# Reviewing a nanobody against a muconolactone isomerase domain

## The starting design

The starting design is a 115-residue nanobody (VHH), modeled against a muconolactone isomerase domain-containing protein from Pseudomonadota. Structures and outcomes here are all model predictions, and experiments could show something different.

Target sequence: MAHTTSMPATPTTKILAIGTFPPGTDMQLVQSILPTEVRETAQLYLGGAIDQWYSLQDQPGVVFILNMTDVSQAHEMLEELPLGKAHLMTFSLLPIGPLKPLSKLF

Starting nanobody, numbered sequentially along the chain: EVQLVESGGGLVQAGESLRLSCAASGSIGEFFVEGWYRQPPGKQREGVAAIFFEDITVYAESVKGRFAISKANAKNTVYLQMNSLRPEDTAVYYCKVSTGGKQYWGQGTQVTVSS

In silico complex, binder last:
Amino acid sequence: MAHTTSMPATPTTKILAIGTFPPGTDMQLVQSILPTEVRETAQLYLGGAIDQWYSLQDQPGVVFILNMTDVSQAHEMLEELPLGKAHLMTFSLLPIGPLKPLSKLF
Amino acid sequence: EVQLVESGGGLVQAGESLRLSCAASGSIGEFFVEGWYRQPPGKQREGVAAIFFEDITVYAESVKGRFAISKANAKNTVYLQMNSLRPEDTAVYYCKVSTGGKQYWGQGTQVTVSS
Repeated sequence: MAHTTSMPATPTTKILAIGTFPPGTDMQLVQSILPTEVRETAQLYLGGAIDQWYSLQDQPGVVFILNMTDVSQAHEMLEELPLGKAHLMTFSLLPIGPLKPLSKLF
Repeated sequence: EVQLVESGGGLVQAGESLRLSCAASGSIGEFFVEGWYRQPPGKQREGVAAIFFEDITVYAESVKGRFAISKANAKNTVYLQMNSLRPEDTAVYYCKVSTGGKQYWGQGTQVTVSS
């Protein structure tokens, strides 16, 4: 069966950000920062940078869907939040976009 | 299904006050975000004020100290009290609510502030 295909590119339209705490993180210190952290992330939501906000359910952490396309700028923005400044939360950032046509993988 | 209806807009002079209301209808779960946004003439929509998780309020810097967001517990209604209005507050004002993954917008109410 002939099966040479290529996946068409789709544009980056959002960034998925996953914030977690490394092992050994002082969670008491995290708790002391959280009221300020929540207020500042709410400000980002009001300003339009955060589209959606979720808590991880199986571990401490957050997931943001960001209305941004530049990974470096998104990372800088998140590192300016209190938990980022304190070097307590680590962010993994993934550019995402419309679902590629899966039929072209075969 | 959620429908949002804004009311309370109008024409006022600078320095006056208006109170906007946003009534939600339909079967609604708990809202995680309830807020007001505005679109000034010829500009993009911008955030004005929001209530996050029932009790955390945030405001755009341009309206802090002049505007106050509040809600009525029993009526699924969100209010925006706008005091000391300025001509630059002229915009169509929209309410928005979020239930965790879905967002709902009202149709908008015009606020015009004359000098």

The binder sits across a target helix and a neighboring strand. In CDR2, Phe52 rests against the target's Ala42 and Trp53, and Val58 against Ala42 and Leu46. Binder Thr57 and Tyr59 make backbone hydrogen bonds to the target's Arg39 and Gln43, respectively. CDR1's Val33 leans on target Tyr45, and framework Tyr37 on target Leu46. From CDR3, Lys96 hydrogen-bonds to Tyr45 and Gln103 to the backbone of target Asp51.

Every replacement below is in the binder, and each trial is built on and compared with the best design so far.

## Trial 1: F52D and G101I

In this model, F52D with G101I appears to leave the binder far worse at binding. No reliable pose emerges. Aspartate puts a charge where Phe52 covered the target's nonpolar Ala42 and Trp53, which is probably costly. CDR3's Gly101 only grazed target Gln52 and Tyr54, though isoleucine could also restrict that loop.

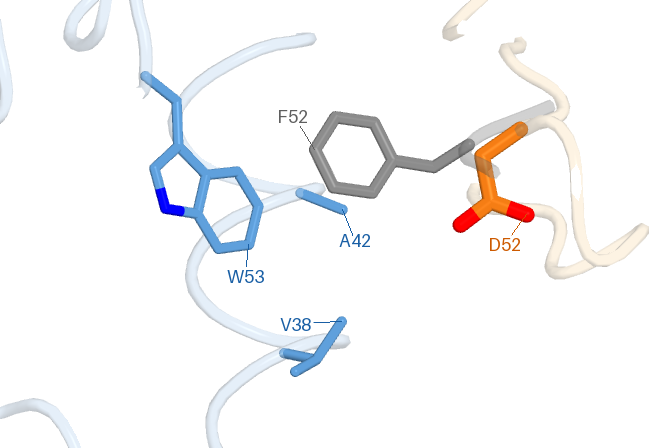
F52D overlaid on the earlier pose near target Val38, Ala42 and Trp53, with the old side chain gray, the new one orange and target residues blue. Dashes in these pictures mark polar contacts in a single prediction; the description keeps to bonds found in a majority of the models.

## Trial 2: A50E and F52V

When A50E and F52V are modeled, the complex is greatly destabilized, and the binder's position becomes uncertain. Valine is nonpolar but may be too short to span the target's Ala42 and Trp53. Glutamate adds bulk and charge where CDR2's Ala50 just brushed target Leu46. Either could be responsible.

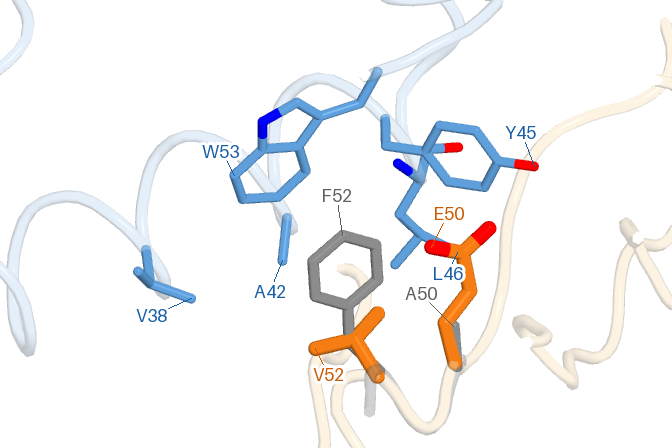
A50E and F52V overlaid on the earlier pose, with target Ala42, Leu46 and Trp53.

## Trial 3: F53W and V58L

Next to the best design so far, the F53W and V58L variant is predicted to bind far worse. Its placement is unreliable. Binder Phe53 had no lasting target contact, whereas Val58 lay against target Ala42 and Leu46. Leucine's longer shape may fit poorly there, although the larger tryptophan could also interfere.

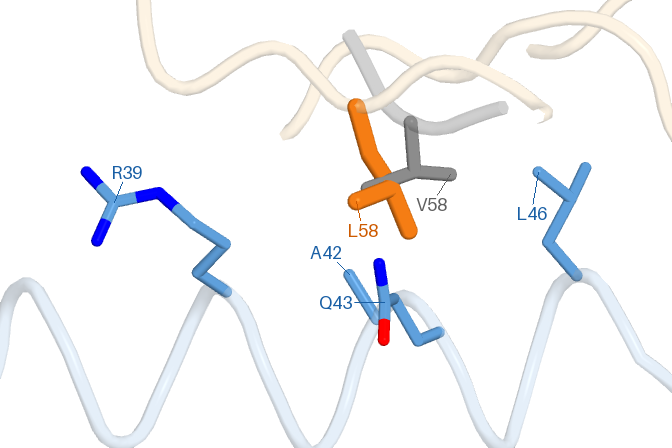
V58L beside target Ala42, Gln43 and Leu46.

## Trial 4: V58D and Y59Q

V58D with Y59Q appears to weaken modeled binding severely, leaving no dependable pose. Aspartate brings charge to the nonpolar patch formed by target Ala42 and Leu46. Glutamine could in principle keep Tyr59's backbone bond to target Gln43, but it gives up the aromatic ring.

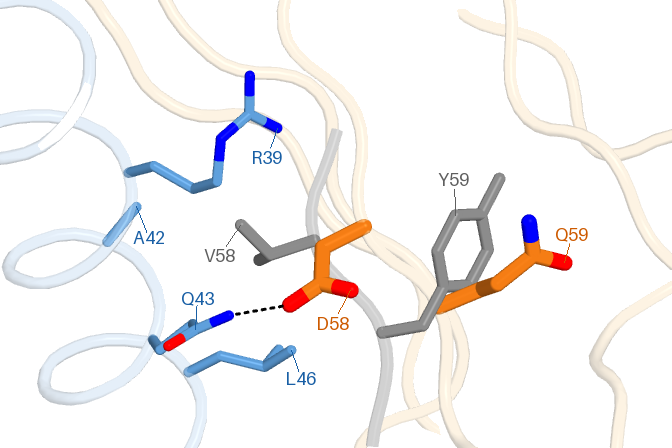
V58D and Y59Q near target Ala42, Gln43 and Leu46.

## Trial 5: S98V and Q103R

Modeling S98V and Q103R stabilizes the complex, and both CDR3 replacements are carried forward. Arg103 forms a salt bridge with target Asp51, where glutamine bonded to the backbone. This charge pairing is the likeliest source of the gain, since Val98, like serine, only skims target Tyr45, but neither is tested alone. Elsewhere, binder Phe53 gains contact with target Val38, while Tyr37 loses target Leu46.

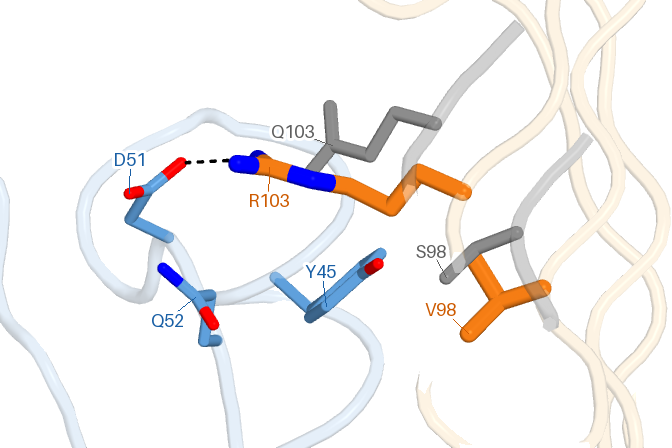
S98V and Q103R with target Tyr45, Asp51 and Gln52.

## Trial 6: V58E and R103Y

The V58E and R103Y variant is predicted to bind far worse than the best design so far. Glu58 touches and hydrogen-bonds to target Gln43 but abandons valine's contacts with Ala42 and Leu46. Tyr103 loses the Asp51 salt bridge and finds no stable partner. The backbone bonds from binder Thr57 and Tyr59 also disappear, so one new polar contact seems a poor exchange.

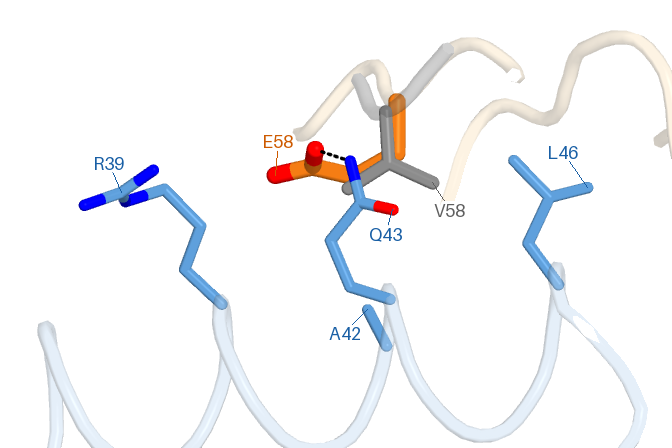
V58E beside target Ala42, Gln43 and Leu46.

## Trial 7: F53E, I56T and Y59F

In the model, F53E, I56T and Y59F together leave the binder much worse at binding. Glu53 gives up phenylalanine's contact with target Val38. Ile56 lightly touched target Val38 and Arg39, and threonine brushes only Arg39. Phe59 keeps the backbone bond to Gln43, while binder Phe52 loses a contact it had acquired with target Tyr45. Reduced nonpolar coverage of the helix may explain the drop.

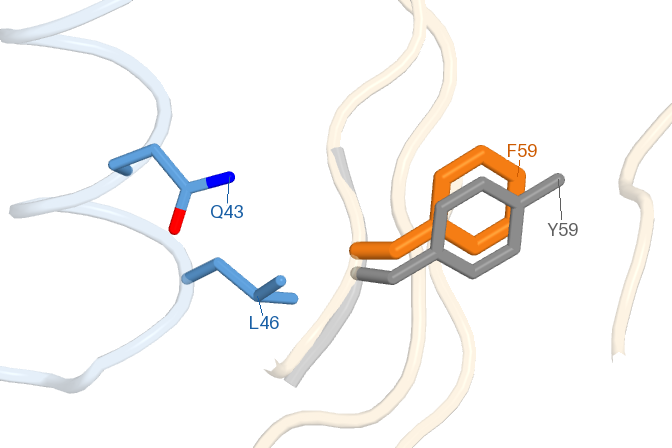
Y59F with target Gln43 and Leu46.

## Trial 8: I56G and R103I

With I56G and R103I, the modeled complex is strongly destabilized and has no trustworthy arrangement. Glycine removes the side chain that grazed target Val38 and Arg39, and may loosen CDR2. Isoleucine cannot form a salt bridge with target Asp51. Both ends of the interface plausibly suffer.

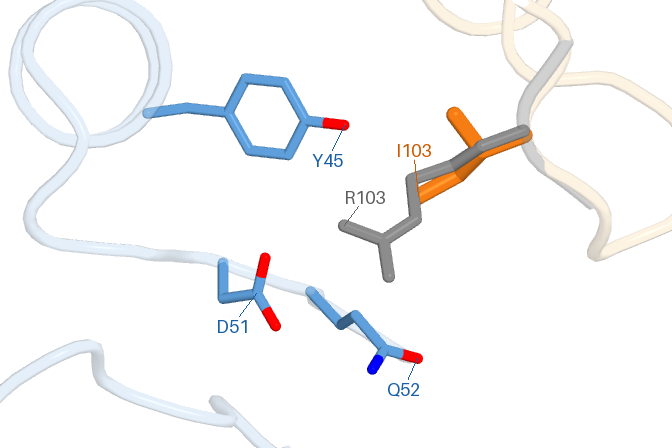
R103I overlaid on the earlier pose, with target Tyr45, Asp51 and Gln52.

## Trial 9: F52I, Y59L and V98T

Against the best design so far, the F52I, Y59L and V98T variant has weaker predicted binding. Ile52 keeps target Ala42 and Trp53 but misses Tyr45, while Leu59 retains the backbone bond to Gln43. Thr98 adds a hydrogen bond to Tyr45, and binder Val33 reaches target Trp53. These gains apparently fail to offset the missing rings and the loss of Thr57's backbone bond to target Arg39.

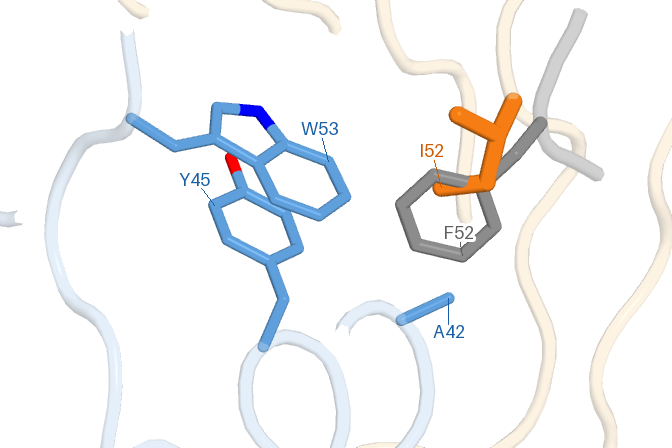
F52I among target Ala42, Tyr45 and Trp53.

## Trial 10: F52M, Y59S and R103Y

F52M, Y59S and R103Y appear to make the binder far worse in this model. Met52 holds target Ala42 and Trp53 and trades Tyr45 for Val38. Ser59 preserves the backbone bond to Gln43. Tyr103 lies against target Gln52, without the Asp51 salt bridge. Flexible methionine and neutral tyrosine still make contacts, but seemingly less useful ones than the ring and charge they replace.

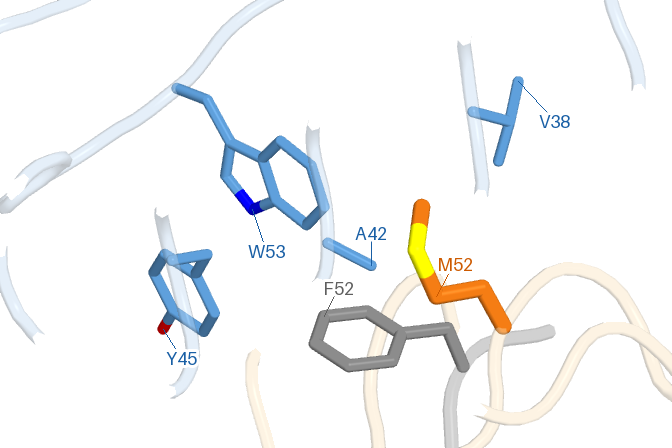
F52M with target Val38, Ala42, Tyr45 and Trp53.

## Trial 11: F52Y and K96W

Modeling F52Y with K96W destabilizes the complex sharply, and no convincing pose remains. Tyrosine adds a hydroxyl to a ring nestled among target Ala42, Tyr45 and Trp53, where it may lack room or a partner. Tryptophan replaces the lysine that hydrogen-bonded to Tyr45 with a bulky ring system. The two effects cannot be separated.

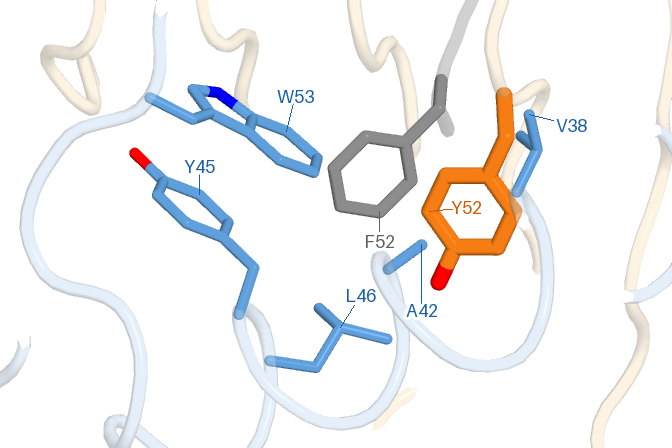
F52Y near target Ala42, Tyr45 and Trp53.

## Trial 12: I56L and G100A

The I56L and G100A variant is predicted to bind better than the best design so far, and both replacements are kept. Leu56 settles against target Val38 and Arg39, which isoleucine only grazed, suggesting that branching farther from the backbone improves the fit. Ala100, like glycine, makes no persistent target contact, though it might steady CDR3. Binder Arg103 also adds a hydrogen bond to the Asp51 backbone.

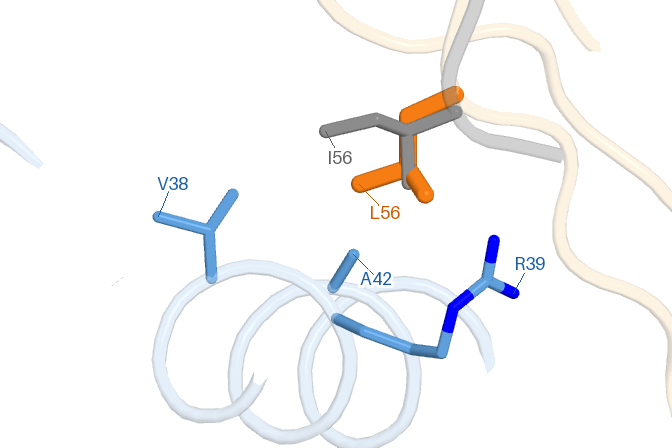
I56L beside target Val38, Arg39 and Ala42.

## Trial 13: A50D, F52Y and V58A

In this model, A50D, F52Y and V58A weaken binding greatly. The binder cannot be placed with confidence. Aspartate introduces charge near target Leu46, tyrosine again adds a hydroxyl near Tyr45 and Trp53, and alanine trims the side chain that met Ala42, Gln43 and Leu46. Each could disturb CDR2's largely nonpolar contact.

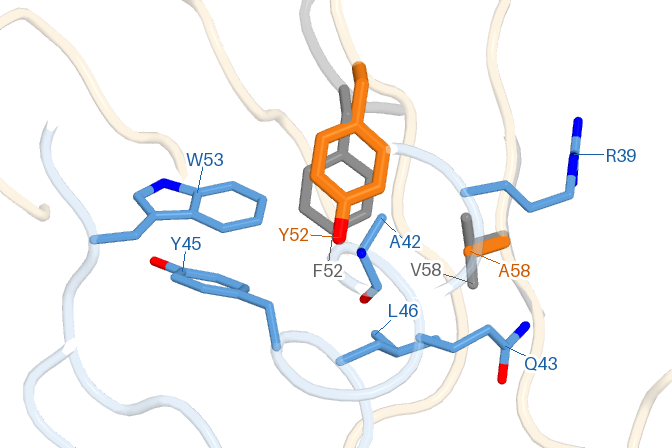
F52Y and V58A overlaid on the earlier pose, with target Ala42, Tyr45, Leu46 and Trp53.

## Trial 14: V33I, V58F and R103M

When V33I, V58F and R103M are modeled, the complex is heavily destabilized and its geometry is uncertain. Isoleucine modestly enlarges the side chain facing target Tyr45. Phenylalanine may crowd the helix at Ala42 and Leu46, and methionine offers arginine's flexibility without the charge that paired with target Asp51.

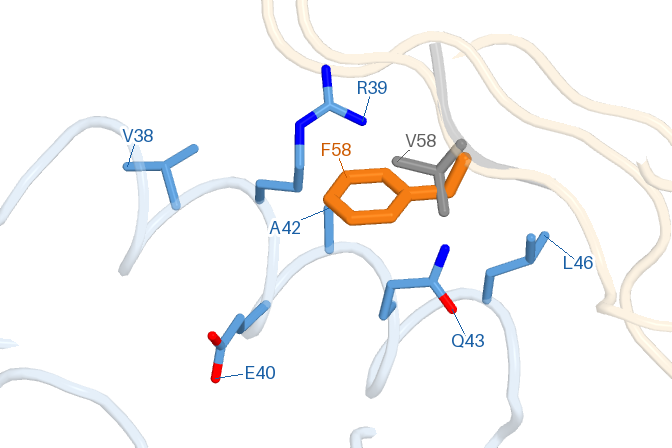
V58F overlaid on the earlier pose, with target Ala42, Gln43 and Leu46.

## Trial 15: F52G and L56V

Compared with the best design so far, the F52G and L56V variant is expected to bind far worse. No credible pose is found. Glycine removes the whole side chain that met target Ala42, Tyr45 and Trp53, and valine shortens the one against Val38 and Arg39. Both probably leave gaps.

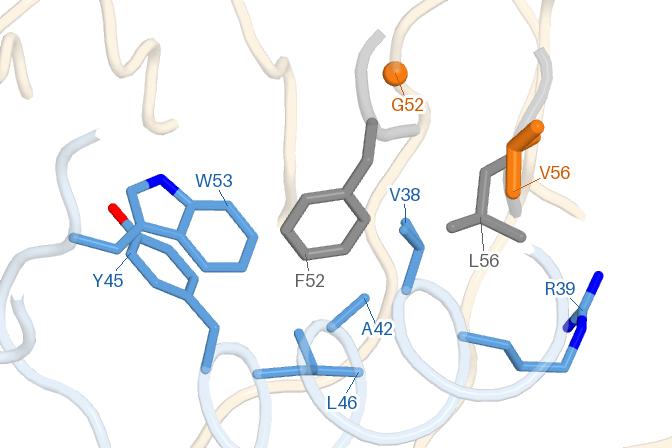
F52G and L56V overlaid on the earlier pose, with target Val38, Arg39, Ala42, Tyr45 and Trp53.

## Trial 16: V33I, F53P and T57I

V33I, F53P and T57I appear to improve binding in the model, and all three are carried forward. Ile33 keeps the contact with target Tyr45, and Ile57 the backbone bond to Arg39. Pro53 gives up phenylalanine's contacts with target Val38 and Trp53, so the contacts do not explain the gain. Proline may help fix CDR2's shape. Because V33I is tolerated here, its companions look more suspect in trial 14.

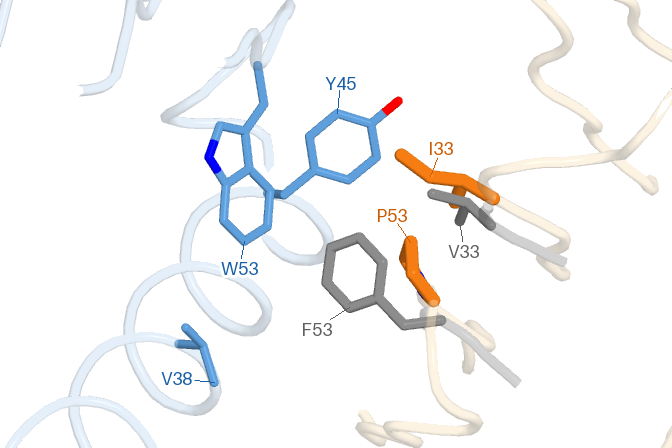
V33I and F53P with target Val38, Tyr45 and Trp53.

## Trial 17: I28L, F32E and G101S

With I28L, F32E and G101S, the modeled complex is destabilized. Neither CDR1 position, 28 or 32, engages the target consistently before or after. Ser101 gains contact with target Tyr54, and binder Ile33 with Trp53. However, Val58 loses target Ala42, and Tyr59 loses its backbone bond to Gln43. Altered loop shape may shift the binder enough to loosen CDR2's hold.

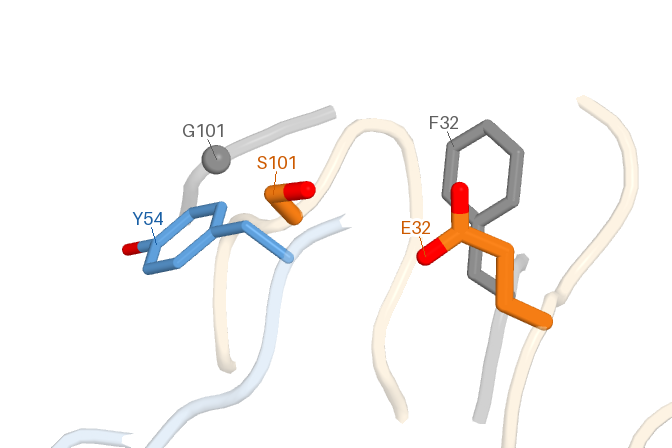
G101S and F32E shown with target Tyr54.

## Trial 18: V58P and Y59N

The V58P and Y59N variant is predicted to bind far worse than the best design so far, with no well-defined pose. Proline replaces the valine against target Ala42 and Leu46 and may distort the backbone between the bonds to Arg39 and Gln43. Asparagine also removes the neighboring Tyr59 ring.

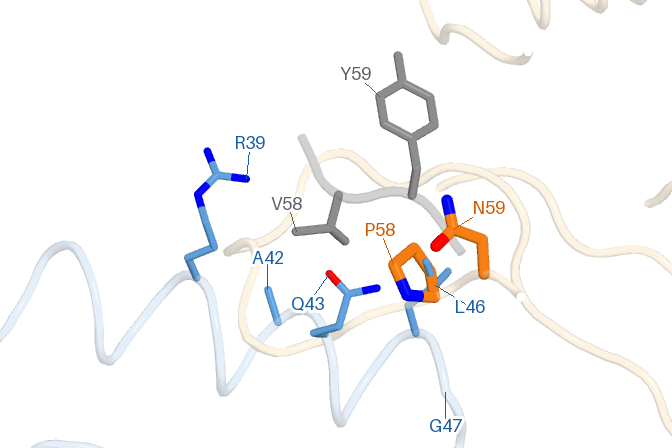
V58P and Y59N overlaid on the earlier pose, with target Arg39, Ala42, Gln43 and Leu46.

## The final design

The best design overall comes from trial 16 and carries V33I, F53P, I56L, T57I, S98V, G100A and Q103R. It is predicted to bind far better than the starting design, with a confidently modeled interface.

Final sequence: EVQLVESGGGLVQAGESLRLSCAASGSIGEFFIEGWYRQPPGKQREGVAAIFPEDLIVYAESVKGRFAISKANAKNTVYLQMNSLRPEDTAVYYCKVVTAGKRYWGQGTQVTVSS

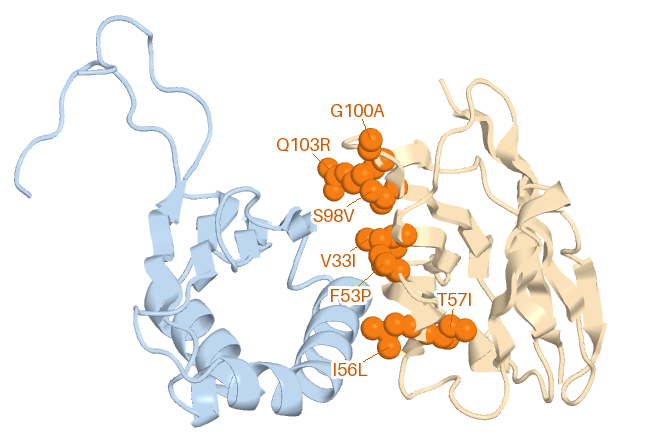
The final complex, with the target pale blue, the binder pale orange and side chains that differ from the start as orange spheres.

## What this target wants from a binder

The predictions favor close nonpolar coverage of the target helix. Binder Phe52 spans target Ala42, Tyr45 and Trp53, compact Val58 fits against Ala42 and Leu46, and Leu56 covers Val38 and Arg39. An aliphatic side chain at binder position 33 meets Tyr45, and framework Tyr37 touches Leu46 in the final model.

Polar contacts frame that patch. The models favor positively charged Arg103, which pairs with target Asp51 and lies against Gln52, and they retain Lys96's hydrogen bond to Tyr45. Backbone bonds from binder positions 57 and 59 to target Arg39 and Gln43 persist in the improved designs. The latter survives several side chains, yet no variant lacking Tyr59 improves.

The predictions argue against acidic residues at binder positions 50, 52 and 58, against reshaping Phe52 or Val58, against shrinking position 56 and against neutralizing position 103. They also discourage new peripheral contacts that come at the expense of CDR2's hold on the helix. Since every trial combines replacements, these preferences are inferences from recurring patterns.